# Refining a minibinder against the toxin RelE

Target, the addiction module toxin RelE from Desulfitobacteriaceae: MRFYKGWNIIKIKYKNKKIQKQCTDYCLAKKDFGVQVAEKLFSLIEFINNACNLNDVAVIPTHHLHPLHGARNGEFSLDLGRRLGWRLIVIPLNDEGNKWDTNDISIIYKSTSVILVLEVSNHYE

Starting binder, 74 residues: DEDDDDDDDERLFARIFQIFLEQLLQIFRYYHRHHHHHGDDRRLHRRYIIRLIRVMLRFRRKYRLRRRRRRRRR

This is the structural model for those sequences.
């Protein structure tokens, strides 16, 4: 156990190669989502890569990090720009690599060190 | 090709850095307006501001190092 810095880097995994390329190849992101969404997506990925935990991500108002419910329980949404209508959908993973068993978002945001990126989607009003 | 990759990297870096600066300003405004009532909240805001500044500096350093390796041959 070490207490230097106190940072805990969040590791990002991707559900499939399509979403992985969309989040790591900027030219593809521009083609698939447009320049404005692509800029927000890559900014968000860089933020997550440098955050200590999901609380750091959650305190940024424009991220609008929040849990989804029902059939999407365990999935969380992050906005990709004000009024653009695009979202990044992720699953925070517990230490076993699975969805958290708890619904306590304080535990999830503090303790998640790995997220699974599912999709960039345009699900809006 | 040199034009597409280098230009896109520079533009993307500038845009991400600008987005981080905008987020930093929003943290100041949001928490100043809504959480001024509690001293603990103010300390929390300062910690997040410091962490965001570190994120920004770390991102800048990573980009500068990546660009040197791509352009250079030893």
């Amino acid at each position: 156990m070490r207490f230097y810095k106190g940072w805990n880097i969040i590791k990002i995994k991707y559900k499939n190669k399509k979403i992985q390329k969309q989040c790591t190849d900027y030219c593809l992101a521009k083609k698939d989502f447009g320049v404005q969404v692509a800029e927000k997506l890559f900014s968000l990925i860089e933020f997550i890569n440098n955050a200590c935990n999901l609380n750091d991500v959650a305190v940024i108002p424009t991220h609008h990090l929040h849990p989804l419910h029902g059939a999407r329980n365990g999935e969380f949404s992050l906005d990709l720009g004000r009024r653009l209508g695009w979202r990044l959908i992720v699953i925070p993973l517990n230490d076993e690599g699975n969805k958290w068993d708890t619904n306590d978002i304080s535990i999830i945001y503090k303790s998640t060190s790995v997220i699974l990126v599912l999709e960039v989607s345009n699900h809006y009003e | 090709d040199e034009d597409d990759d280098d230009d896109d990297d520079e533009r993307l870096f500038a845009r991400i850095f600008q987005i981080f600066l905008e987020q930093l300003l929003q943290i100041f405004r949001y928490y100043h307006r809504h959480h001024h009532h509690h001293g603990d909240d103010r300390r929390l805001h300062r910690r997040y501001i410091i962490r965001l500044i570190r994120v920004m500096l770390r991102f800048r350093r990573k980009y500068r190092l990546r660009r040197r390796r791509r352009r250079r041959r030893r």

Two binder helices cover a mostly helical site. Helix 1 lies across the target's aromatic Y26, F42 and F47, polar S43 and acidic E39 and E46, reaching its I60 and H63. Helix 2 meets the target's W7, E46, F47, N50, D56 and V59.

All structures and binding effects here are computed, not measured. Residues belong to the binder unless identified as the target's.

## Round 1

What happens to affinity with D to E at position 8?

Result: Predicted affinity holds about steady. D8 only grazes the target, whereas the longer E8 reaches target Y26 and forms a salt bridge with target K30. These contacts bring no clear gain, so the starting design remains the running best.

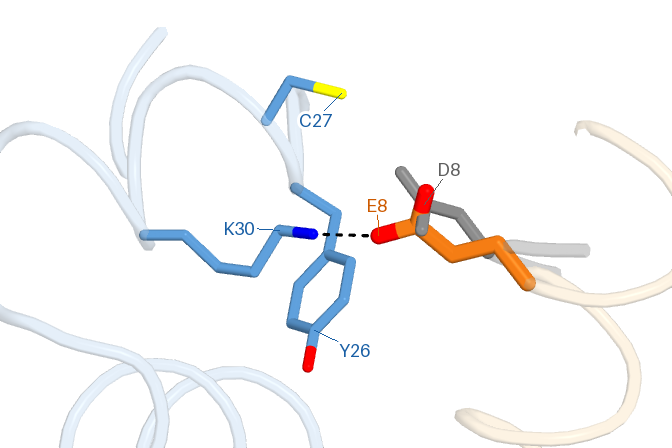
D to E at position 8 beside target Y26, C27 and K30, with the old side chain gray, the new one orange and target residues blue. Each close-up shows one of several predicted models, with close polar atoms joined by dashes; the text follows the consensus of the predictions, so the two can differ.

## Round 2

Is binding impaired by Q to T at position 23, R to D at 51 and F to A at 59?

Result: Yes, severely, in the prediction. No reliable pose emerges. Originally, Q23 hydrogen-bonds to target H63, R51 pairs with target D56, and F59 rests on target E46. Facing one acid with another may contribute.

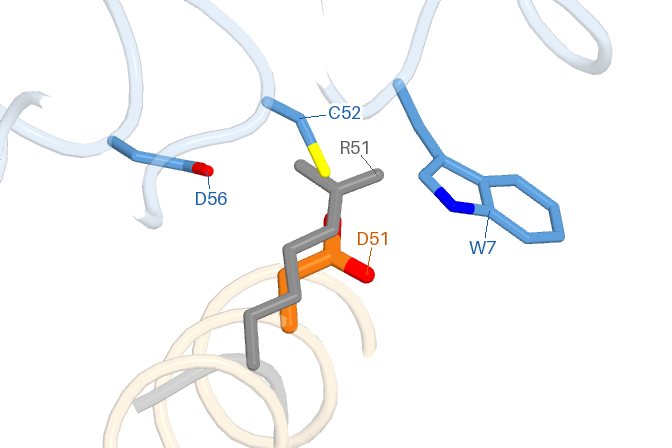
R to D at position 51, with target W7, C52 and D56.

## Round 3

Would F to W at position 20 compromise the binder's hold?

Result: Yes, the modelled hold loosens. W20 keeps F20's packing against target E46 and F47 and adds hydrogen bonds to target S43, but the larger ring may fit less well.

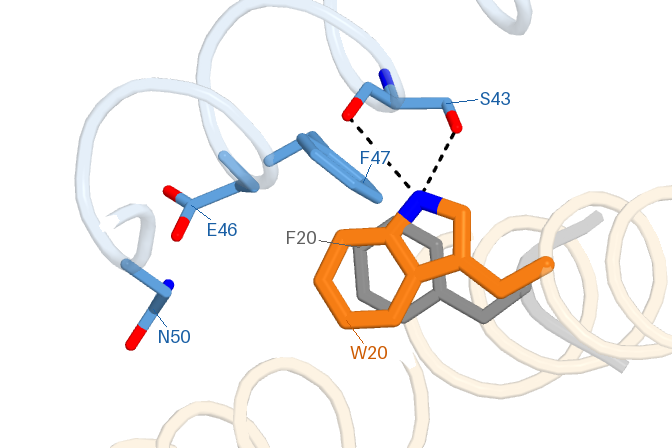
F to W at position 20, with target S43, E46 and F47.

## Round 4

Is there any benefit from H to R at position 36, L to H at 52 and R to E at 54?

Result: Yes, a predicted benefit, making this the running best. H52 lies against target F47 as leucine does, position 54 gives up target W7, and position 36 has no lasting contact either way. The contacts do not explain the gain.

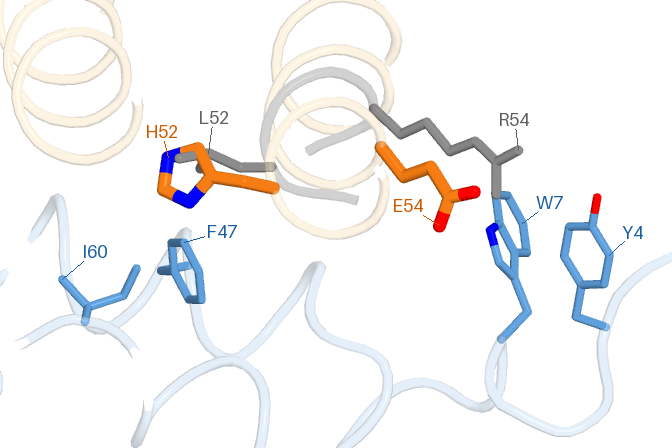
L to H at position 52 and R to E at 54, with target W7, F47 and I60.

## Round 5

Do L to M at position 12, R to N at 15 and Q to M at 26 favour binding or disfavour it?

Result: They strongly disfavour predicted binding, and the binder cannot be placed reliably. Q26 is peripheral, so likelier causes are disturbing L12's fit against target Y26 and F42 or losing R15's salt bridge to target E39.

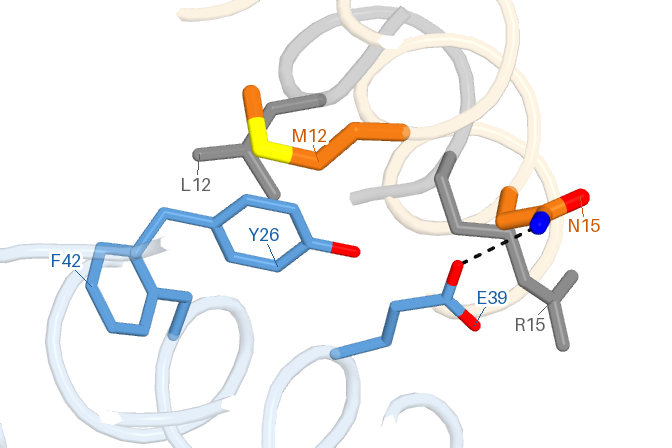
L to M at position 12 and R to N at 15, with target Y26, E39 and F42.

## Round 6

Does H to E at position 52 strengthen or weaken the complex?

Result: It greatly weakens the modelled complex, leaving the pose uncertain. Leucine and histidine both sit against target F47, whose nonpolar ring probably makes a poor neighbour for a negative charge.

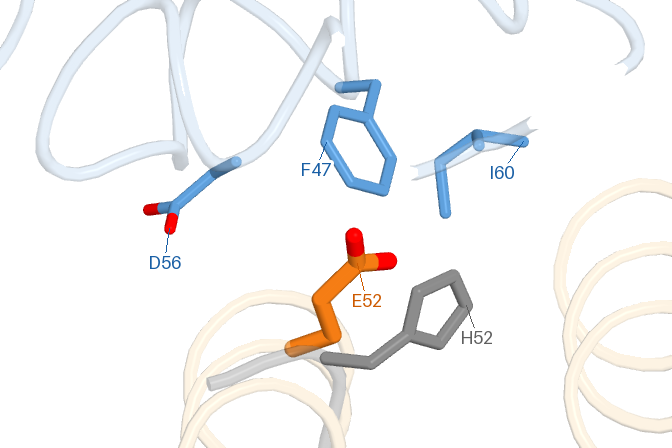
H to E at position 52, overlaid on the earlier pose, with target F47, D56 and I60.

## Round 7

What happens to affinity with I to V at position 16, R to Q at 51 and F to M at 59?

Result: Predicted affinity falls sharply, with no dependable pose. The mutations shorten I16, which touches target F42 and S43, remove the charge facing target D56, and replace the ring on target E46. Any could be responsible.

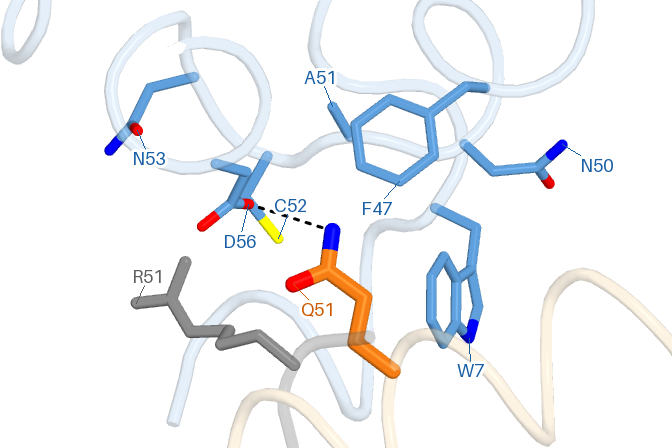
R to Q at position 51, with target C52 and D56.

## Round 8

Is binding impaired by R to W at position 51?

Result: Yes, predicted binding suffers greatly. W51 touches target F47 and D56 but cannot form arginine's salt bridge. The binder shifts, and H52 and V55 leave target F47. Although K62 gains a bridge to target E46, the original charge pair seems important for positioning helix 2.

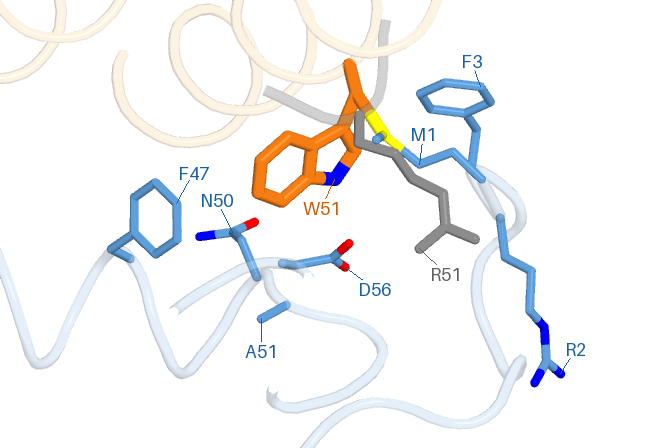
R to W at position 51, with target F47 and D56.

## Round 9

Would F to Y at position 20 compromise the hold?

Result: Yes, the expected hold is far weaker. Y20 retains target E46 and F47 and gains a backbone hydrogen bond with target S43. However, the binder moves, separating L12 from target F42 and breaking R51's salt bridge. The added hydroxyl may not fit the original arrangement.

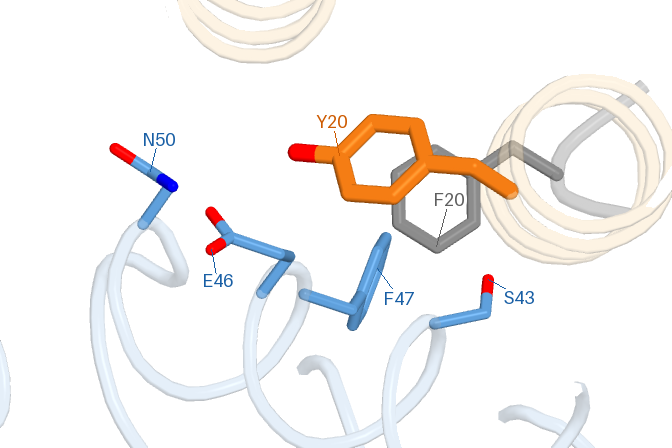
F to Y at position 20, with target S43, E46 and F47.

## Round 10

Is there any benefit from Y to N at position 48?

Result: Yes, computed binding improves, and N48 joins the running best. Both the large ring and the small amide contact target V59, so the reason is unclear.

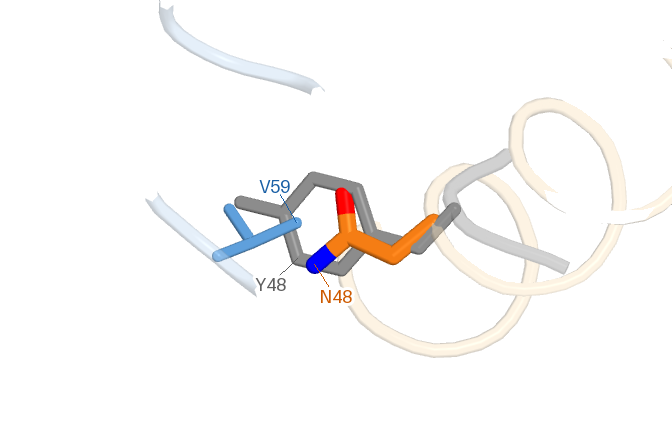
Y to N at position 48, with target V59.

## Round 11

With N48 in place, does F to Y at position 20 favour binding or disfavour it?

Result: It again strongly disfavours predicted binding. The binder shifts and gains hydrogen bonds to target S43, while losing packing at target F42, V59 and D56. Extra hydrogen bonds apparently cannot make up for the displacement.

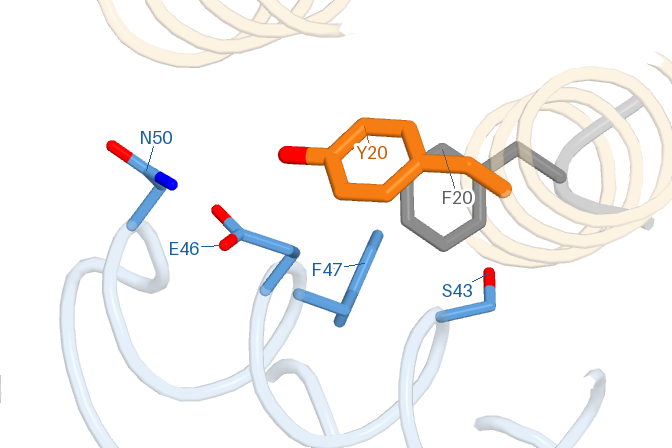
F to Y at position 20, with target S43, E46, F47 and N50.

## Round 12

Do F to M at position 20, N to Q at 48 and R to K at 58 strengthen or weaken the complex?

Result: They weaken the modelled complex greatly. K58 preserves arginine's hydrogen bond to the backbone of target N50, and Q48 adds one to that of target V59. Position 20 loses target S43, however, and Q23 loses its bond to target H63. Removing the phenyl ring is a plausible, unisolated cause.

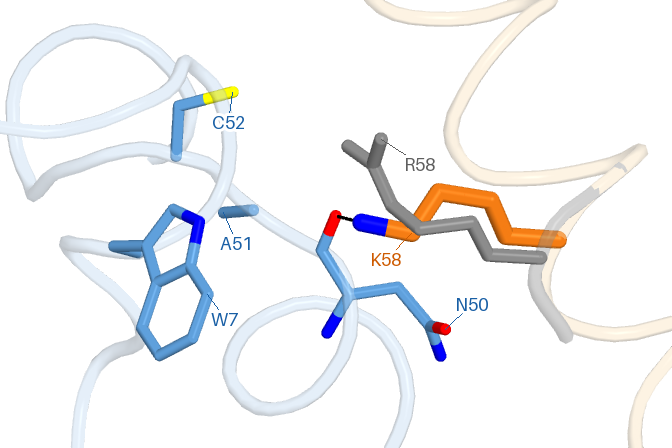
R to K at position 58, with target N50, A51 and C52.

## Round 13

What happens to affinity with I to Y at position 19, F to L at 59 and R to K at 61?

Result: Computed affinity drops steeply, and the pose is unresolved. R61 hardly meets the target. Tyrosine may crowd I19's place against target E39 and S43, or leucine may cover target E46 less well than F59.

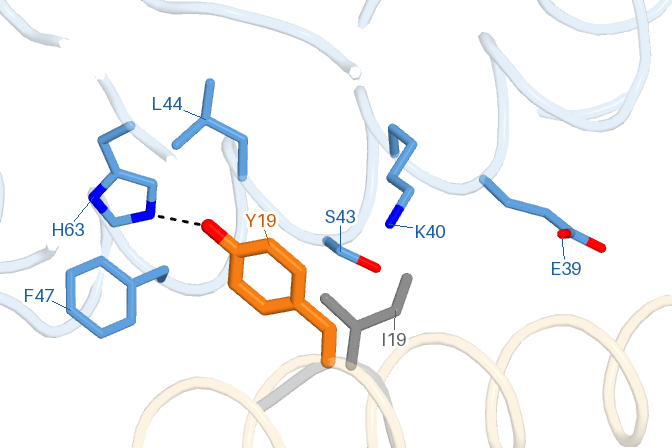
I to Y at position 19, with target E39, K40 and S43.

## Round 14

Is binding impaired by V to I at position 55?

Result: No, predicted binding is roughly preserved. I55 keeps target F47, N50 and A51 and also reaches target D56. Elsewhere, I27 gains packing while I19 and F20 lose some, perhaps evening things out. The running best keeps V55.

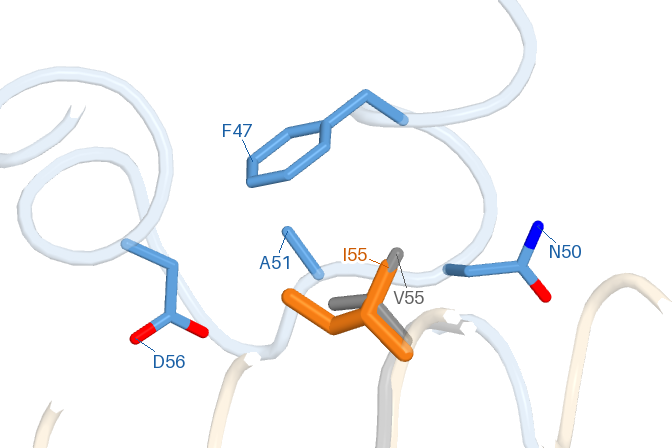
V to I at position 55, with target F47, N50, A51 and D56.

## Round 15

Would I to Q at position 19, R to Y at 51 and F to L at 59 compromise the hold?

Result: Yes, the predicted hold is much poorer, with no trustworthy pose. Losing the salt bridge to target D56 would fit round 8, though altered packing at target E39, S43 and E46 could also matter.

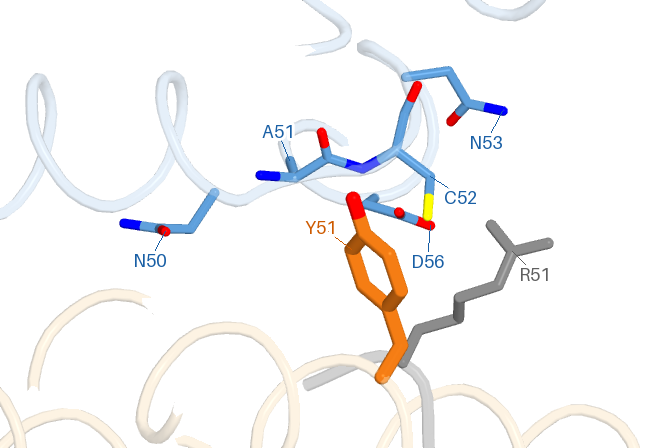
R to Y at position 51, overlaid on the earlier pose, with target C52 and D56.

## Round 16

Is there any benefit from D to E at position 8, I to L at 27 and R to H at 47?

Result: Yes, a predicted benefit, and all three enter the running best. E8 gains target Y26 and a salt bridge to target K30. L27 settles against target I60, which I27 only brushes, while position 47 loses a faint contact. Since E8 alone makes little difference in round 1, the gain may need the other mutations or the updated background.

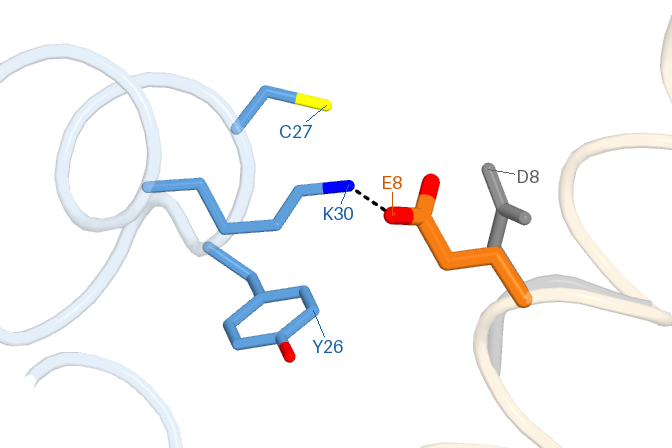
D to E at position 8, with target Y26, C27 and K30.

## Round 17

Do Q to N at position 23, R to S at 51 and V to I at 55 favour binding or disfavour it?

Result: They heavily disfavour modelled binding. N23 keeps the hydrogen bond to target H63, but S51 loses target C52 and D56, I55 retains only target N50, and the binder shifts. The missing arginine is again the main suspect.

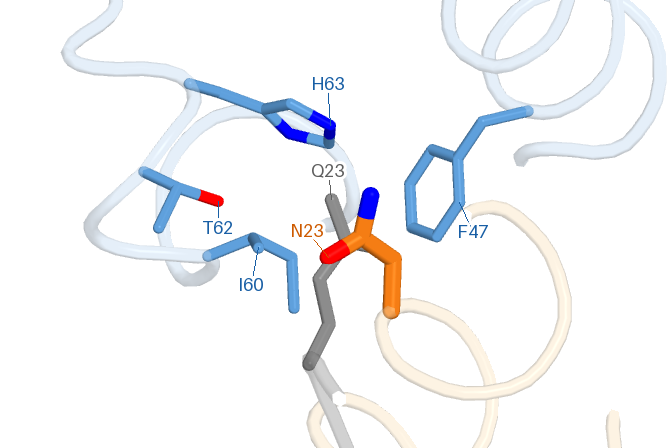
Q to N at position 23, with target F47, I60 and H63.

## Round 18

Do Q to D at position 23, Q to I at 26 and H to E at 32 strengthen or weaken the complex?

Result: Neither, by prediction, so the running best stands. D23 stays against target I60 and hydrogen-bonds to target T62 instead of target H63, perhaps an even trade. I26 makes firmer contact with target P61, and position 32 remains off the interface.

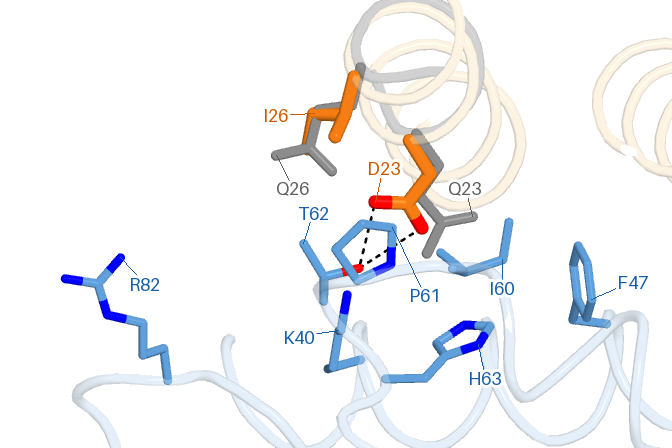
Q to D at position 23 and Q to I at 26, with target I60, P61, T62 and H63.

## Round 19

What happens to affinity with F to K at position 20, L to M at 27 and V to L at 55?

Result: Predicted affinity plunges, and no convincing pose is found. Lysine puts a charge where F20 meets target F47, which is probably costly. Reshaping the side chains against target I60, N50 and A51 may add to the loss.

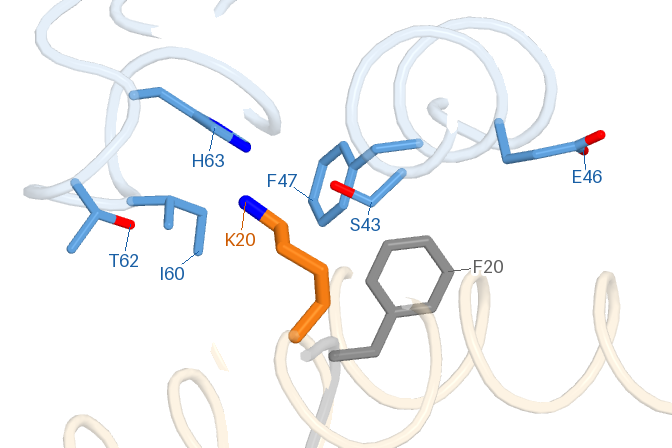
F to K at position 20, overlaid on the earlier pose, with target S43, E46 and F47.

## What this target wants

The overall best design comes from round 16: DEDDDDDEDERLFARIFQIFLEQLLQLFRYYHRHHRHHGDDRRLHRHNIIRHIEVMLRFRRKYRLRRRRRRRRR

It carries E8, L27, R36, H47, N48, H52 and E54, and is predicted to bind far better than the start, with a confidently modelled interface.

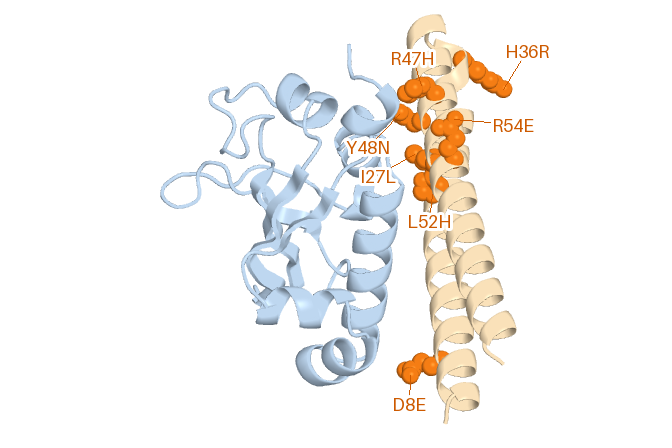
The final complex, with the target pale blue, the binder pale orange and side chains that differ from the start as orange spheres.

The predictions most clearly favour phenylalanine at position 20, against target S43, E46 and F47, and arginine at 51, paired with target D56. Single mutations also support asparagine over tyrosine at 48, histidine over glutamate at 52, and either valine or isoleucine at 55.

Around these, the favoured design packs nonpolar L12, I16, I19, L27 and F59 against the target. E8 and R15 complement target K30 and E39, polar Q23 bonds to target H63, and R58 and K62 bond to target N50. None of these is shown to help on its own.

The predictions argue against enlarging F20, replacing R51 or putting an acid at 52, and against accepting new hydrogen bonds at the price of shifting the binder off its existing contacts.